Q: The target is an alcohol dehydrogenase from Actinomycetota, possibly a single domain of it.

Target sequence: MRSDQRLCTRNGCREEARVALTFQYANSVIWVDHLSDERRPQVYEFCEIHWNRFAPPTGWTLEDRRRTVVLPFVHRLAG

Starting nanobody: EVQLVESGGGLVQAGGSLRLSCVASGIISDDGLLAWYRQPPGNERDWVATIDYNGTHYADSVKGRFTVSRDNAKNTLYLQMNSLEPEDTATYYCWDFFDDIWGQGTLVTVSS

A model of the two together, with the target as the first chain:
């Protein structure tokens, strides 16, 4: 059963939200995360369609945090 | 196709006010992300303020002095600048984030 509570942020879109984007304006970085438990005011939530079409503006960097494994800091890298 | 045109820049004394306008020549969606940036002479372009579907956001250097707003019926983004300081001297650009389109800029000069 489809619910209207978590739709894509883009105007007029009725697709289910899948991806959270947080815009860091001062640093020109977009954080890409899984949806949080609660929708936050300054976070855009894209459906798969809008996410697949999305390209960051010139000079901006996507930092995709959905699949990043955070390891303890390592002073040297092993091959 | 969207084009952005800024206006309202000029020479103003420190402590003064200006209101900048950015008129879009196409349709900007209500969920659009519109921003003001500024480029001081000889420096990089810095973020000033953003309006998105859920609110407004400001750089620390302008909080309390600048207010961004939009009038969707007129396809216009505004920047009200109060208590201007010489360090606010810059070319001000509006920016449509999702279309990645910039205006040509409007020069603001704040004299001491």
């Amino acid at each position: 059963m489809r619910s209207d509570q978590r739709l894509c942020t883009r105007n007029g879109c009725r697709e289910e939200a899948r991806v959270a984007l947080t815009f860091q304006y001062a640093n020109s970085v977009i954080w890409v995360d899984h949806l949080s438990d609660e929708r936050r005011p300054q976070v855009y939530e894209f459906c798969e369609i809008h996410w697949n079409r999305f390209a960051p503006p010139t000079g901006w960097t996507l930092e995709d945090r959905r699949r990043t494994v955070v390891l303890p800091f390592v002073h040297r890298l092993a091959g | 196709e969207v084009q952005l045109v800024e206006s309202g820049g000029g020479l103003v004394q420190a402590g003064g006010s200006l209101r900048l306008s950015c008129v879009a020549s196409g349709i900007i969606s209500d969920d659009g992300l519109l921003a003001w940036y500024r480029q001081p002479p000889g420096n990089e372009r810095d973020w000033v303020a953003t309006i998105d579907y859920n609110g407004t956001h400001y750089a620390d250097s302008v909080k309390g002095r600048f207010t961004v707003s939009r009038d969707n019926a007129k396809n216009t983004l505004y920047l009200q600048m109060n208590s201007l300081e010489p360090e606010d001297t810059a070319t001000y650009y509006c920016w449509d984030f999702f279309d990645d389109i910039w205006g040509q800029g409007t020069l603001v000069t704040v004299s001491s």

A: All structures and binding outcomes here come from computation, not measurement.

Q: Numbering each chain sequentially, how does the binder fare with Thr50Val/Phe97Gln/Phe98Tyr? Its CDR2 Thr50 touches target Tyr25. In CDR3, Phe97 meets target Phe23, Phe54, Pro57 and Trp60, and Phe98 meets target Arg10, Tyr44, Phe46 and Phe54.

A: It ranks far lower than the start, with no reliable pose. Polar groups may suit this aromatic patch poorly, though no mutation is isolated.

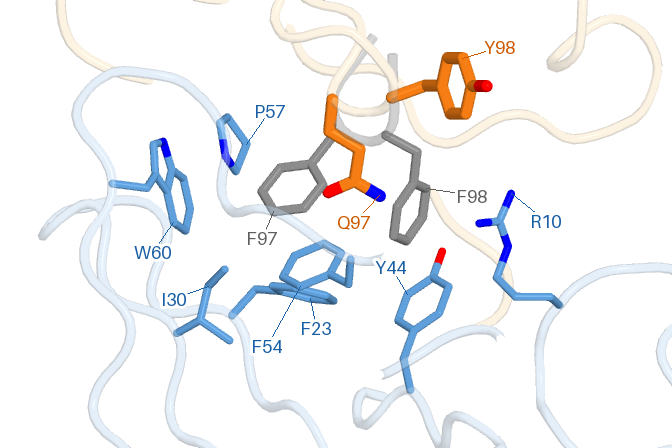
Phe97Gln/Phe98Tyr overlaid on the earlier pose near target Phe23, Tyr44 and Trp60, with old side chains gray, new ones orange and target residues blue. Only one of the repeated predictions is pictured each time, with dashes for its possible hydrogen bonds; some don't hold up in repeat predictions, and the text doesn't count them.

Q: What about Tyr53Ser/Phe98Gln/Asp100Met, which also replaces Phe98? Binder Tyr53 (CDR2) touches target Thr9 and Tyr44 and hydrogen-bonds to the Val43 backbone. Binder Asp100 (CDR3) touches target Pro57 and hydrogen-bonds to Thr58.

A: The calculation disfavors it and leaves its placement uncertain. Losing rings and a polar anchor together may cost too much.

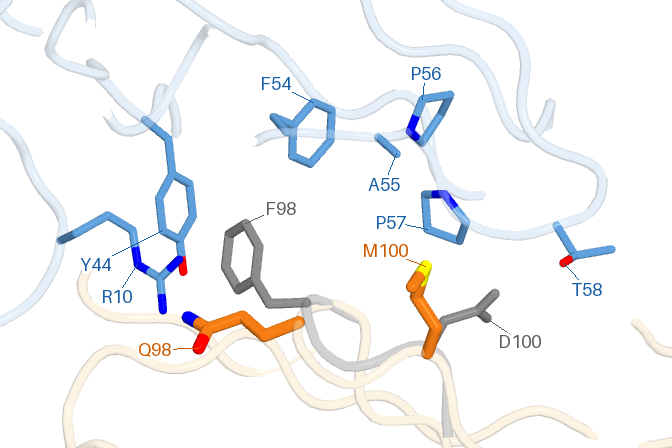
Phe98Gln/Asp100Met overlaid on the earlier pose near target Tyr44, Phe54 and Thr58.

Q: And Tyr53Ala/Trp95Tyr? Besides Tyr53, this replaces the binder's CDR3 Trp95, which rests against target Pro57 and Trp60.

A: The ranking is about unchanged, so the start stays. Ala53 touches target Tyr44 and bonds to it through its own backbone, while Tyr95 keeps target Pro57. That backbone bond may offset the missing ring.

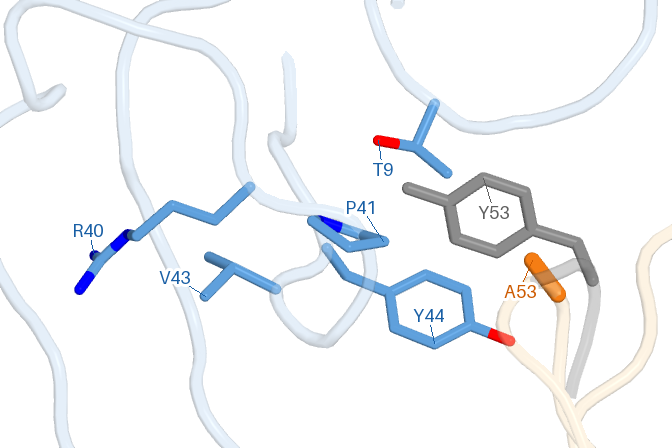
Tyr53Ala beside target Thr9, Val43 and Tyr44.

Q: Asp30Tyr/Leu33Ile/Asp100Tyr removes the bonds to target Thr58 and alters CDR1, where Asp30 grazes target Asn11 and Leu33 meets target Phe23, Tyr25 and Tyr44. What happens?

A: It is predicted to bind worse. Without a dependable pose, contacts cannot explain why.

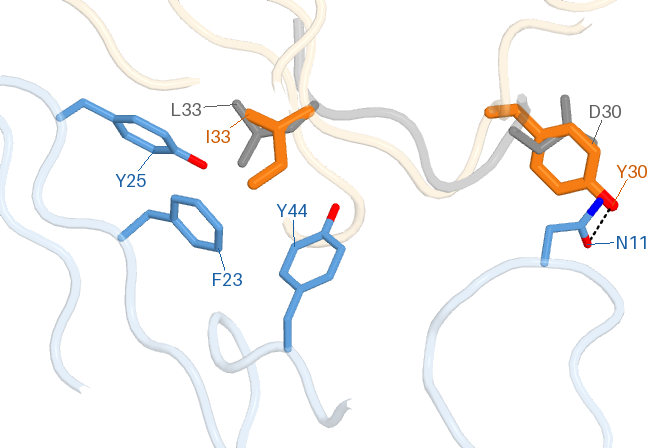
Leu33Ile/Asp30Tyr near target Asn11, Phe23, Tyr25 and Tyr44.

Q: Phe97Trp alone enlarges the binder's ring facing target Phe23 and Trp60. How does it compare?

A: It ranks lower and finds no convincing pose. The site may lack room for the bulk.

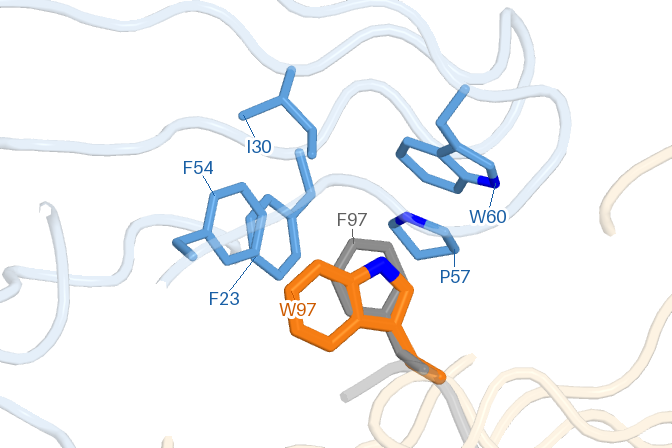
Phe97Trp among target Phe23, Phe54, Pro57 and Trp60.

Q: Leu33Ile/Phe97Tyr/Asp100Glu changes the binder's contacts with target Tyr25, Trp60 and Thr58, respectively. What follows?

A: The modelled interface deteriorates, and the pose is uncertain. Crowding at binder position 97 is possible, but any of the mutations could be responsible.

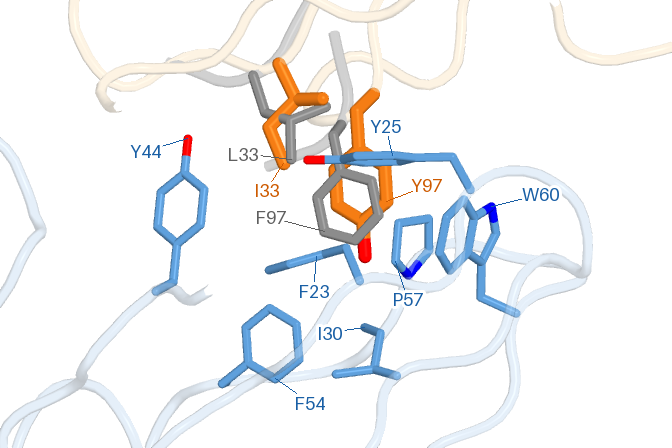
Phe97Tyr/Leu33Ile near target Phe23, Tyr25 and Trp60.

Q: What about Leu33Ile/Asn54Ser/Phe97Val? Binder Leu33 and Phe97 both touch target Phe23, and CDR2 Asn54 touches target Pro41.

A: It is predicted to bind better and becomes the best design so far. Ile33 keeps leucine's partners, Ser54 adds a hydrogen bond to the target Gln42 backbone, and Val97 only brushes target Phe23 and Pro57. Binder Gly32 and framework Tyr37 gain hydrogen bonds to target Tyr44 and Tyr25, respectively. Smaller side chains may let the binder settle closer, though credit is shared.

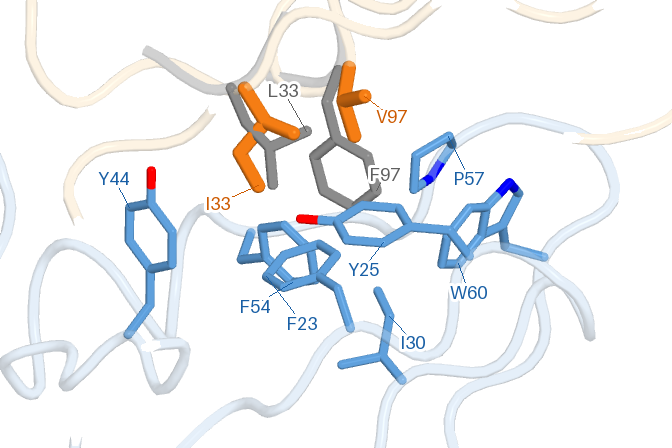
Leu33Ile/Phe97Val near target Phe23, Tyr25 and Trp60.

Q: On that design, what does Ser29Glu/Trp95Tyr do? Binder Ser29 (CDR1) skims target Asn11, and Trp95 still meets target Pro57 and Trp60.

A: The calculation favors it, so both mutations carry forward. Glu29 has no lasting contact, and Tyr95 touches target Trp60. Binder Tyr53 gains a backbone bond to target Tyr44, and Asp100 nestles against target Thr58. A subtle resettling may explain the gain.

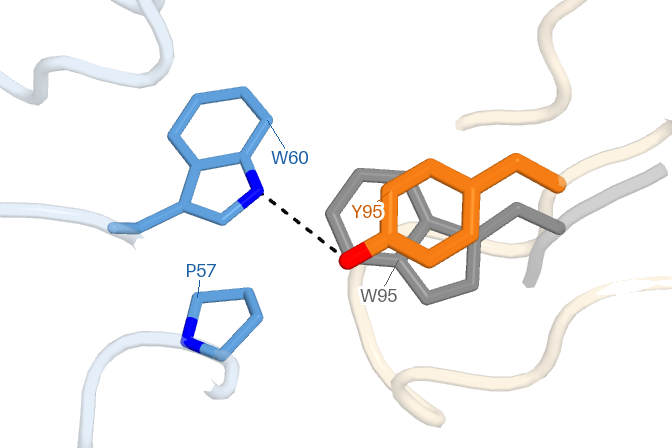
Trp95Tyr beside target Pro57 and Trp60.

Q: And Val97Phe/Asp100Met? Binder Val97 now touches target Phe23 and Trp60, while Asp100 hydrogen-bonds to target Thr58's side chain and backbone.

A: It ranks below the best design so far. Phe97 reaches more of the target, adding Tyr25 and Pro57, but Met100 touches only target Ala55. Lost hydrogen bonds, including those to target Thr58 and Tyr25, may outweigh the added packing.

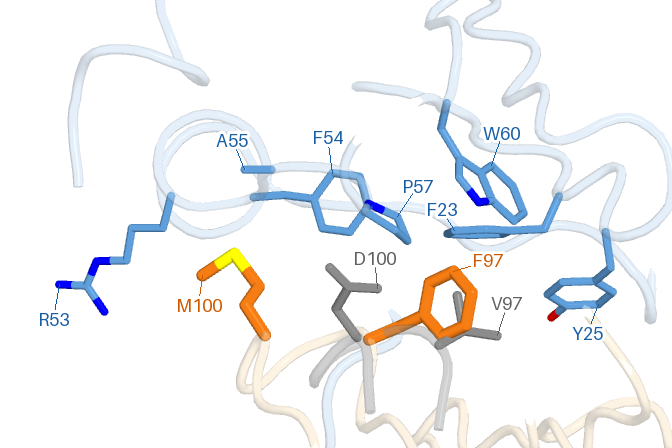
Val97Phe/Asp100Met near target Phe23, Ala55 and Trp60.

Q: What of Asp31Asn/Tyr53Ala? The binder's CDR1 Asp31 forms a salt bridge with target Arg10 and hydrogen-bonds to target Asn11 and Tyr44. Its Tyr53 contacts target Thr9, Val43 and Tyr44.

A: Predicted binding is far weaker. Asn31 touches only target Thr9, and Ala53 only target Tyr44. Binder Glu29 takes over the salt bridge, apparently without compensating. Since the alanine was tolerated in an earlier combination, the lost charge is the likelier cause.

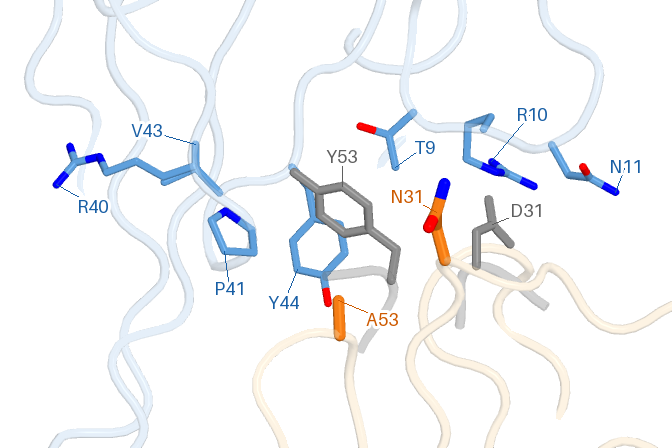
Asp31Asn/Tyr53Ala near target Thr9, Arg10 and Tyr44.

Q: How does Asp100Met fare alone, replacing the binder's link to target Pro57 and Thr58?

A: The modelled interface deteriorates. Met100 lies against target Phe54 and Ala55, and binder Asp31 and Gly32 lose their backbone bonds to target Tyr44. Methionine cannot reproduce aspartate's hydrogen bonds, which probably hold the binder in position.

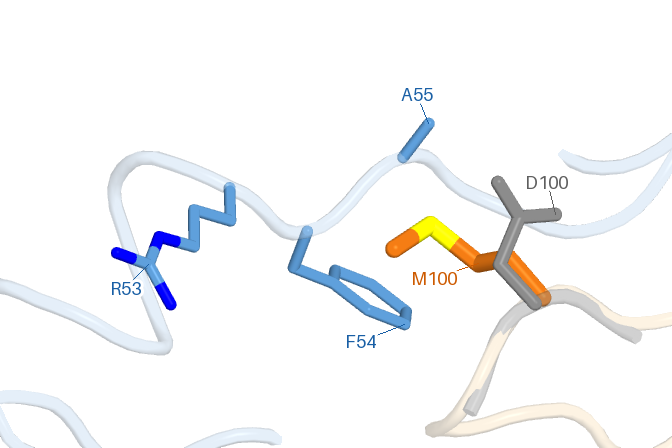
Asp100Met near target Arg53, Phe54 and Ala55, with the old binder overlaid on the new pose.

Q: And Asp31Asn alone, at the binder's contact with target Arg10 and Asn11?

A: It ranks far lower. Asn31 shifts to target Thr9, bonding to its backbone, and binder Glu29 again pairs with target Arg10. Binder Gly32 and Tyr37 lose their bonds to target Tyr44 and Tyr25. The amide is similar in size, so charge at this exact position seems to matter.

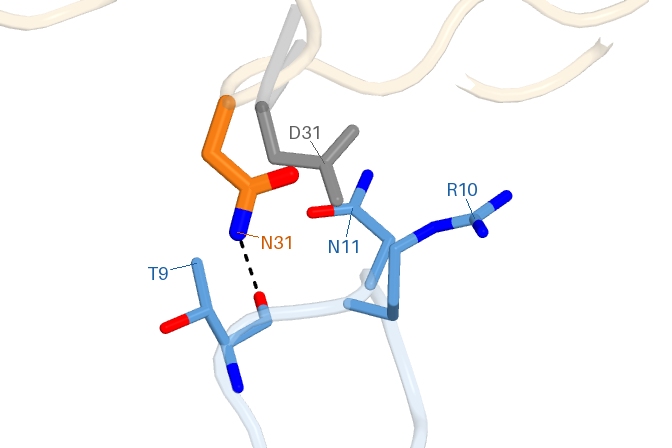
Asp31Asn beside target Thr9, Arg10 and Asn11.

Q: Val97Phe alone restores the binder's original ring beside target Phe23 and Trp60. What results?

A: The calculation disfavors it. Phe97 adds contacts with target Tyr25 and Pro57, but binder Tyr37 and Asp100 lose their bonds to the backbones of target Tyr25 and Thr58. The ring may prop the surfaces apart.

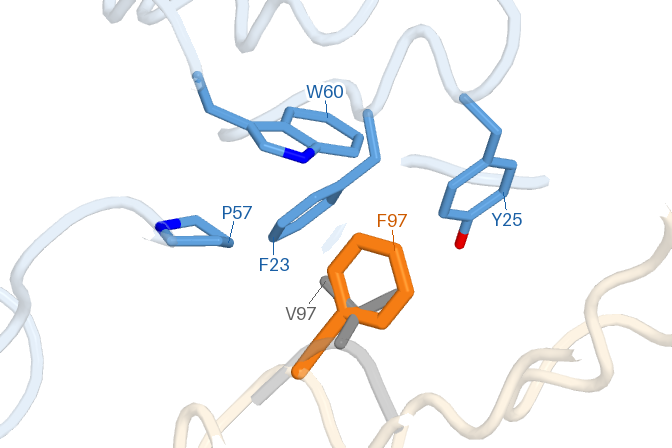
Val97Phe among target Phe23, Tyr25, Pro57 and Trp60.

Q: What about Asp31Asn/Ser54Gly/Phe98Leu? Binder Asp31 pairs with target Arg10, Ser54 bonds to target Gln42, and Phe98 sits among target Arg10, Phe23, Tyr44, Phe46 and Phe54.

A: It is predicted to bind more weakly. Asn31 loses the salt bridge, Gly54 loses the hydrogen bond, and Leu98 keeps only target Arg10 and Tyr44. Asp31Asn alone could account for the drop, so the others' effects are unclear.

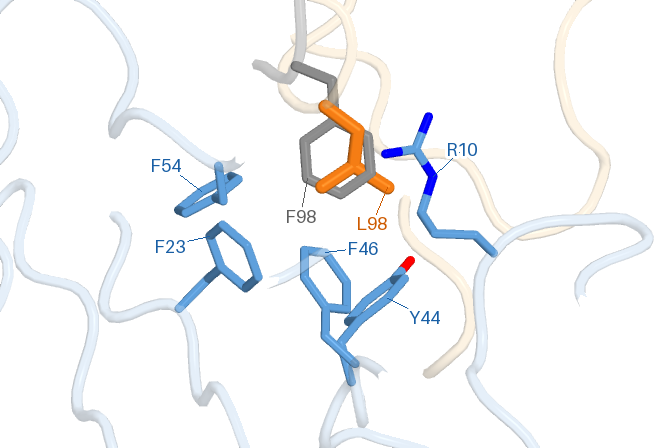
Phe98Leu near target Arg10, Phe23, Tyr44, Phe46 and Phe54.

Q: His57Leu changes a binder CDR2 residue touching target Gln42. How does it rank?

A: Far higher, making it the best design so far. Leu57 touches target Tyr25 as well as Gln42, and binder Asp52 and Ser54 gain contacts with that glutamine. Binder Asp52 loses a bond to target Tyr25, and Tyr95 leaves target Trp60. A nonpolar side chain probably covers the target's Tyr25 ring better than histidine does.

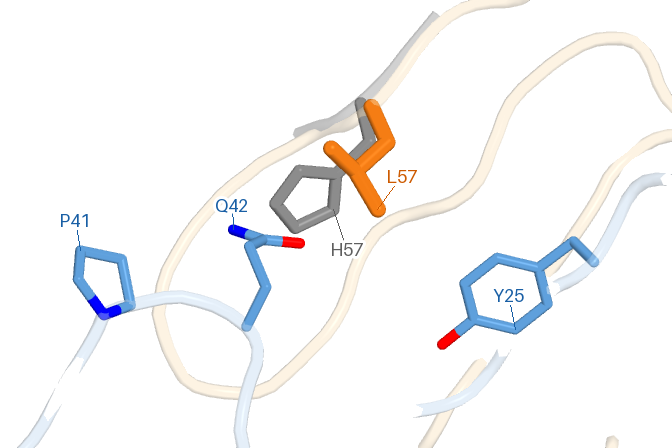
His57Leu beside target Tyr25, Pro41 and Gln42.

Q: And Thr50Gln/Tyr53Phe? Binder Thr50 lies against target Tyr25, while Tyr53 hydrogen-bonds to target Val43 and Tyr44.

A: The modelled interface deteriorates sharply. Gln50 gains a hydrogen bond to target Tyr25, while Phe53 keeps its packing but loses its bonds. The missing hydroxyl or the longer glutamine could be responsible.

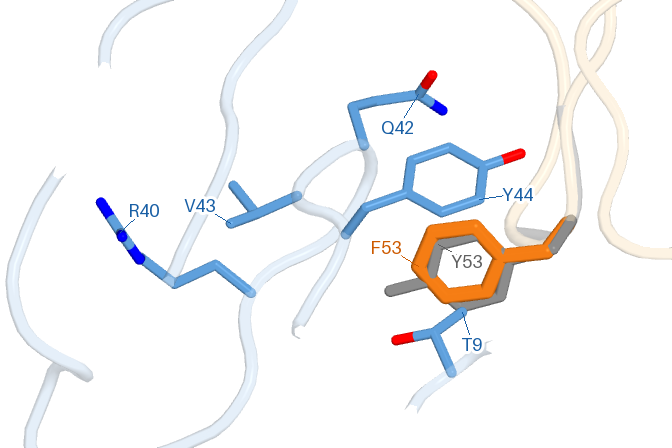
Tyr53Phe near target Thr9, Gln42, Val43 and Tyr44.

Q: What does Tyr53Asp do to the binder's contact with target Thr9, Val43 and Tyr44?

A: It is predicted to bind far worse. Asp53 holds no stable contact, and binder Asp31 and Gly32 lose their backbone bonds to target Tyr44. Because alanine was tolerated earlier, alongside Trp95Tyr, the charge may hurt beyond the loss of the ring.

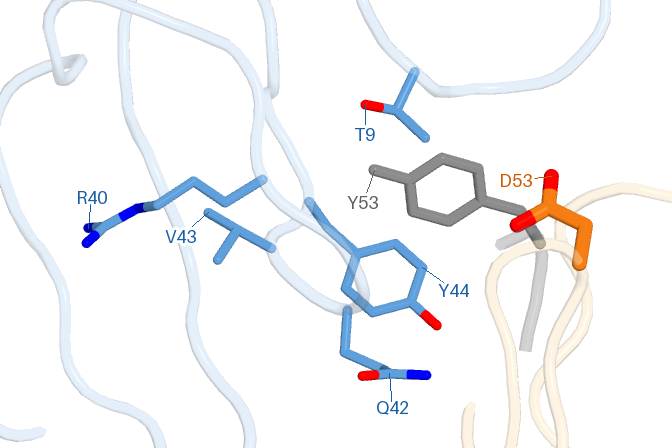
Tyr53Asp near target Thr9, Val43 and Tyr44.

Q: And Tyr53Phe/Gly55Lys? It removes the hydroxyl near target Val43 and replaces the binder's CDR2 Gly55, which grazes target Gln42.

A: It ranks lower. Phe53 again packs without hydrogen bonds. Lys55 bonds to the target Gln42 backbone, but binder Ser54 stops doing so. The hydroxyl may matter, though neither phenylalanine design isolates it.

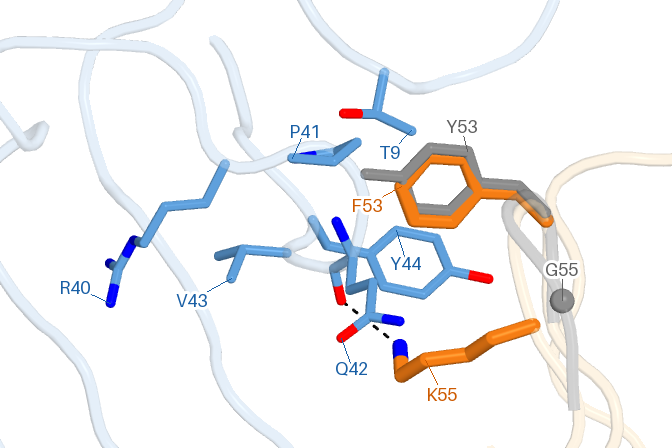
Tyr53Phe/Gly55Lys near target Pro41, Gln42, Val43 and Tyr44.

Q: Which design is best overall?

A: The one carrying Ser29Glu/Leu33Ile/Asn54Ser/His57Leu/Trp95Tyr/Phe97Val. It ranks far above the start and has a confidently predicted interface.

Final sequence: EVQLVESGGGLVQAGGSLRLSCVASGIIEDDGILAWYRQPPGNERDWVATIDYSGTLYADSVKGRFTVSRDNAKNTLYLQMNSLEPEDTATYYCYDVFDDIWGQGTLVTVSS

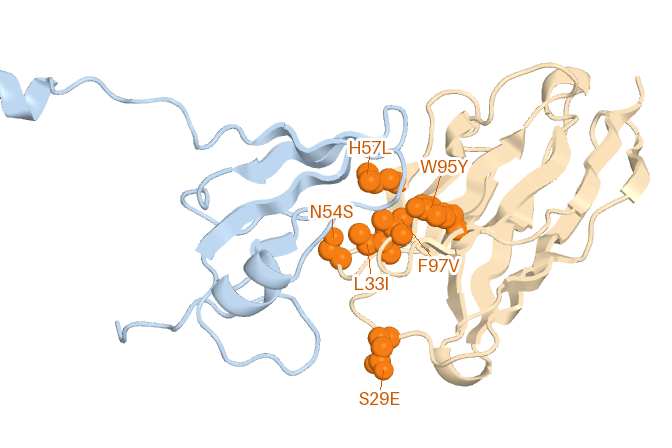
The final complex, with the target pale blue, the binder pale orange and side chains that differ from the start as orange spheres.

Q: What does this target want from a binder?

A: The predictions favor aspartates at binder position 31, pairing with target Arg10, and at 100, hydrogen-bonding to target Thr58. They favor nonpolar leucine at 57, against target Tyr25 and Gln42, and compact valine at 97, beside target Phe23. Tyrosine at 53 offers both packing and hydrogen bonds along target Val43 and Tyr44.

The best design also uses binder Phe98 in the target's aromatic cluster, Ile33 against target Phe23, Tyr25 and Tyr44, and Ser54 bonding to target Gln42, though none is tested alone.

The predictions argue against neutralizing either aspartate, placing a negative charge at binder position 53, or putting a large ring at 97, where added contact appears to cost hydrogen bonds elsewhere.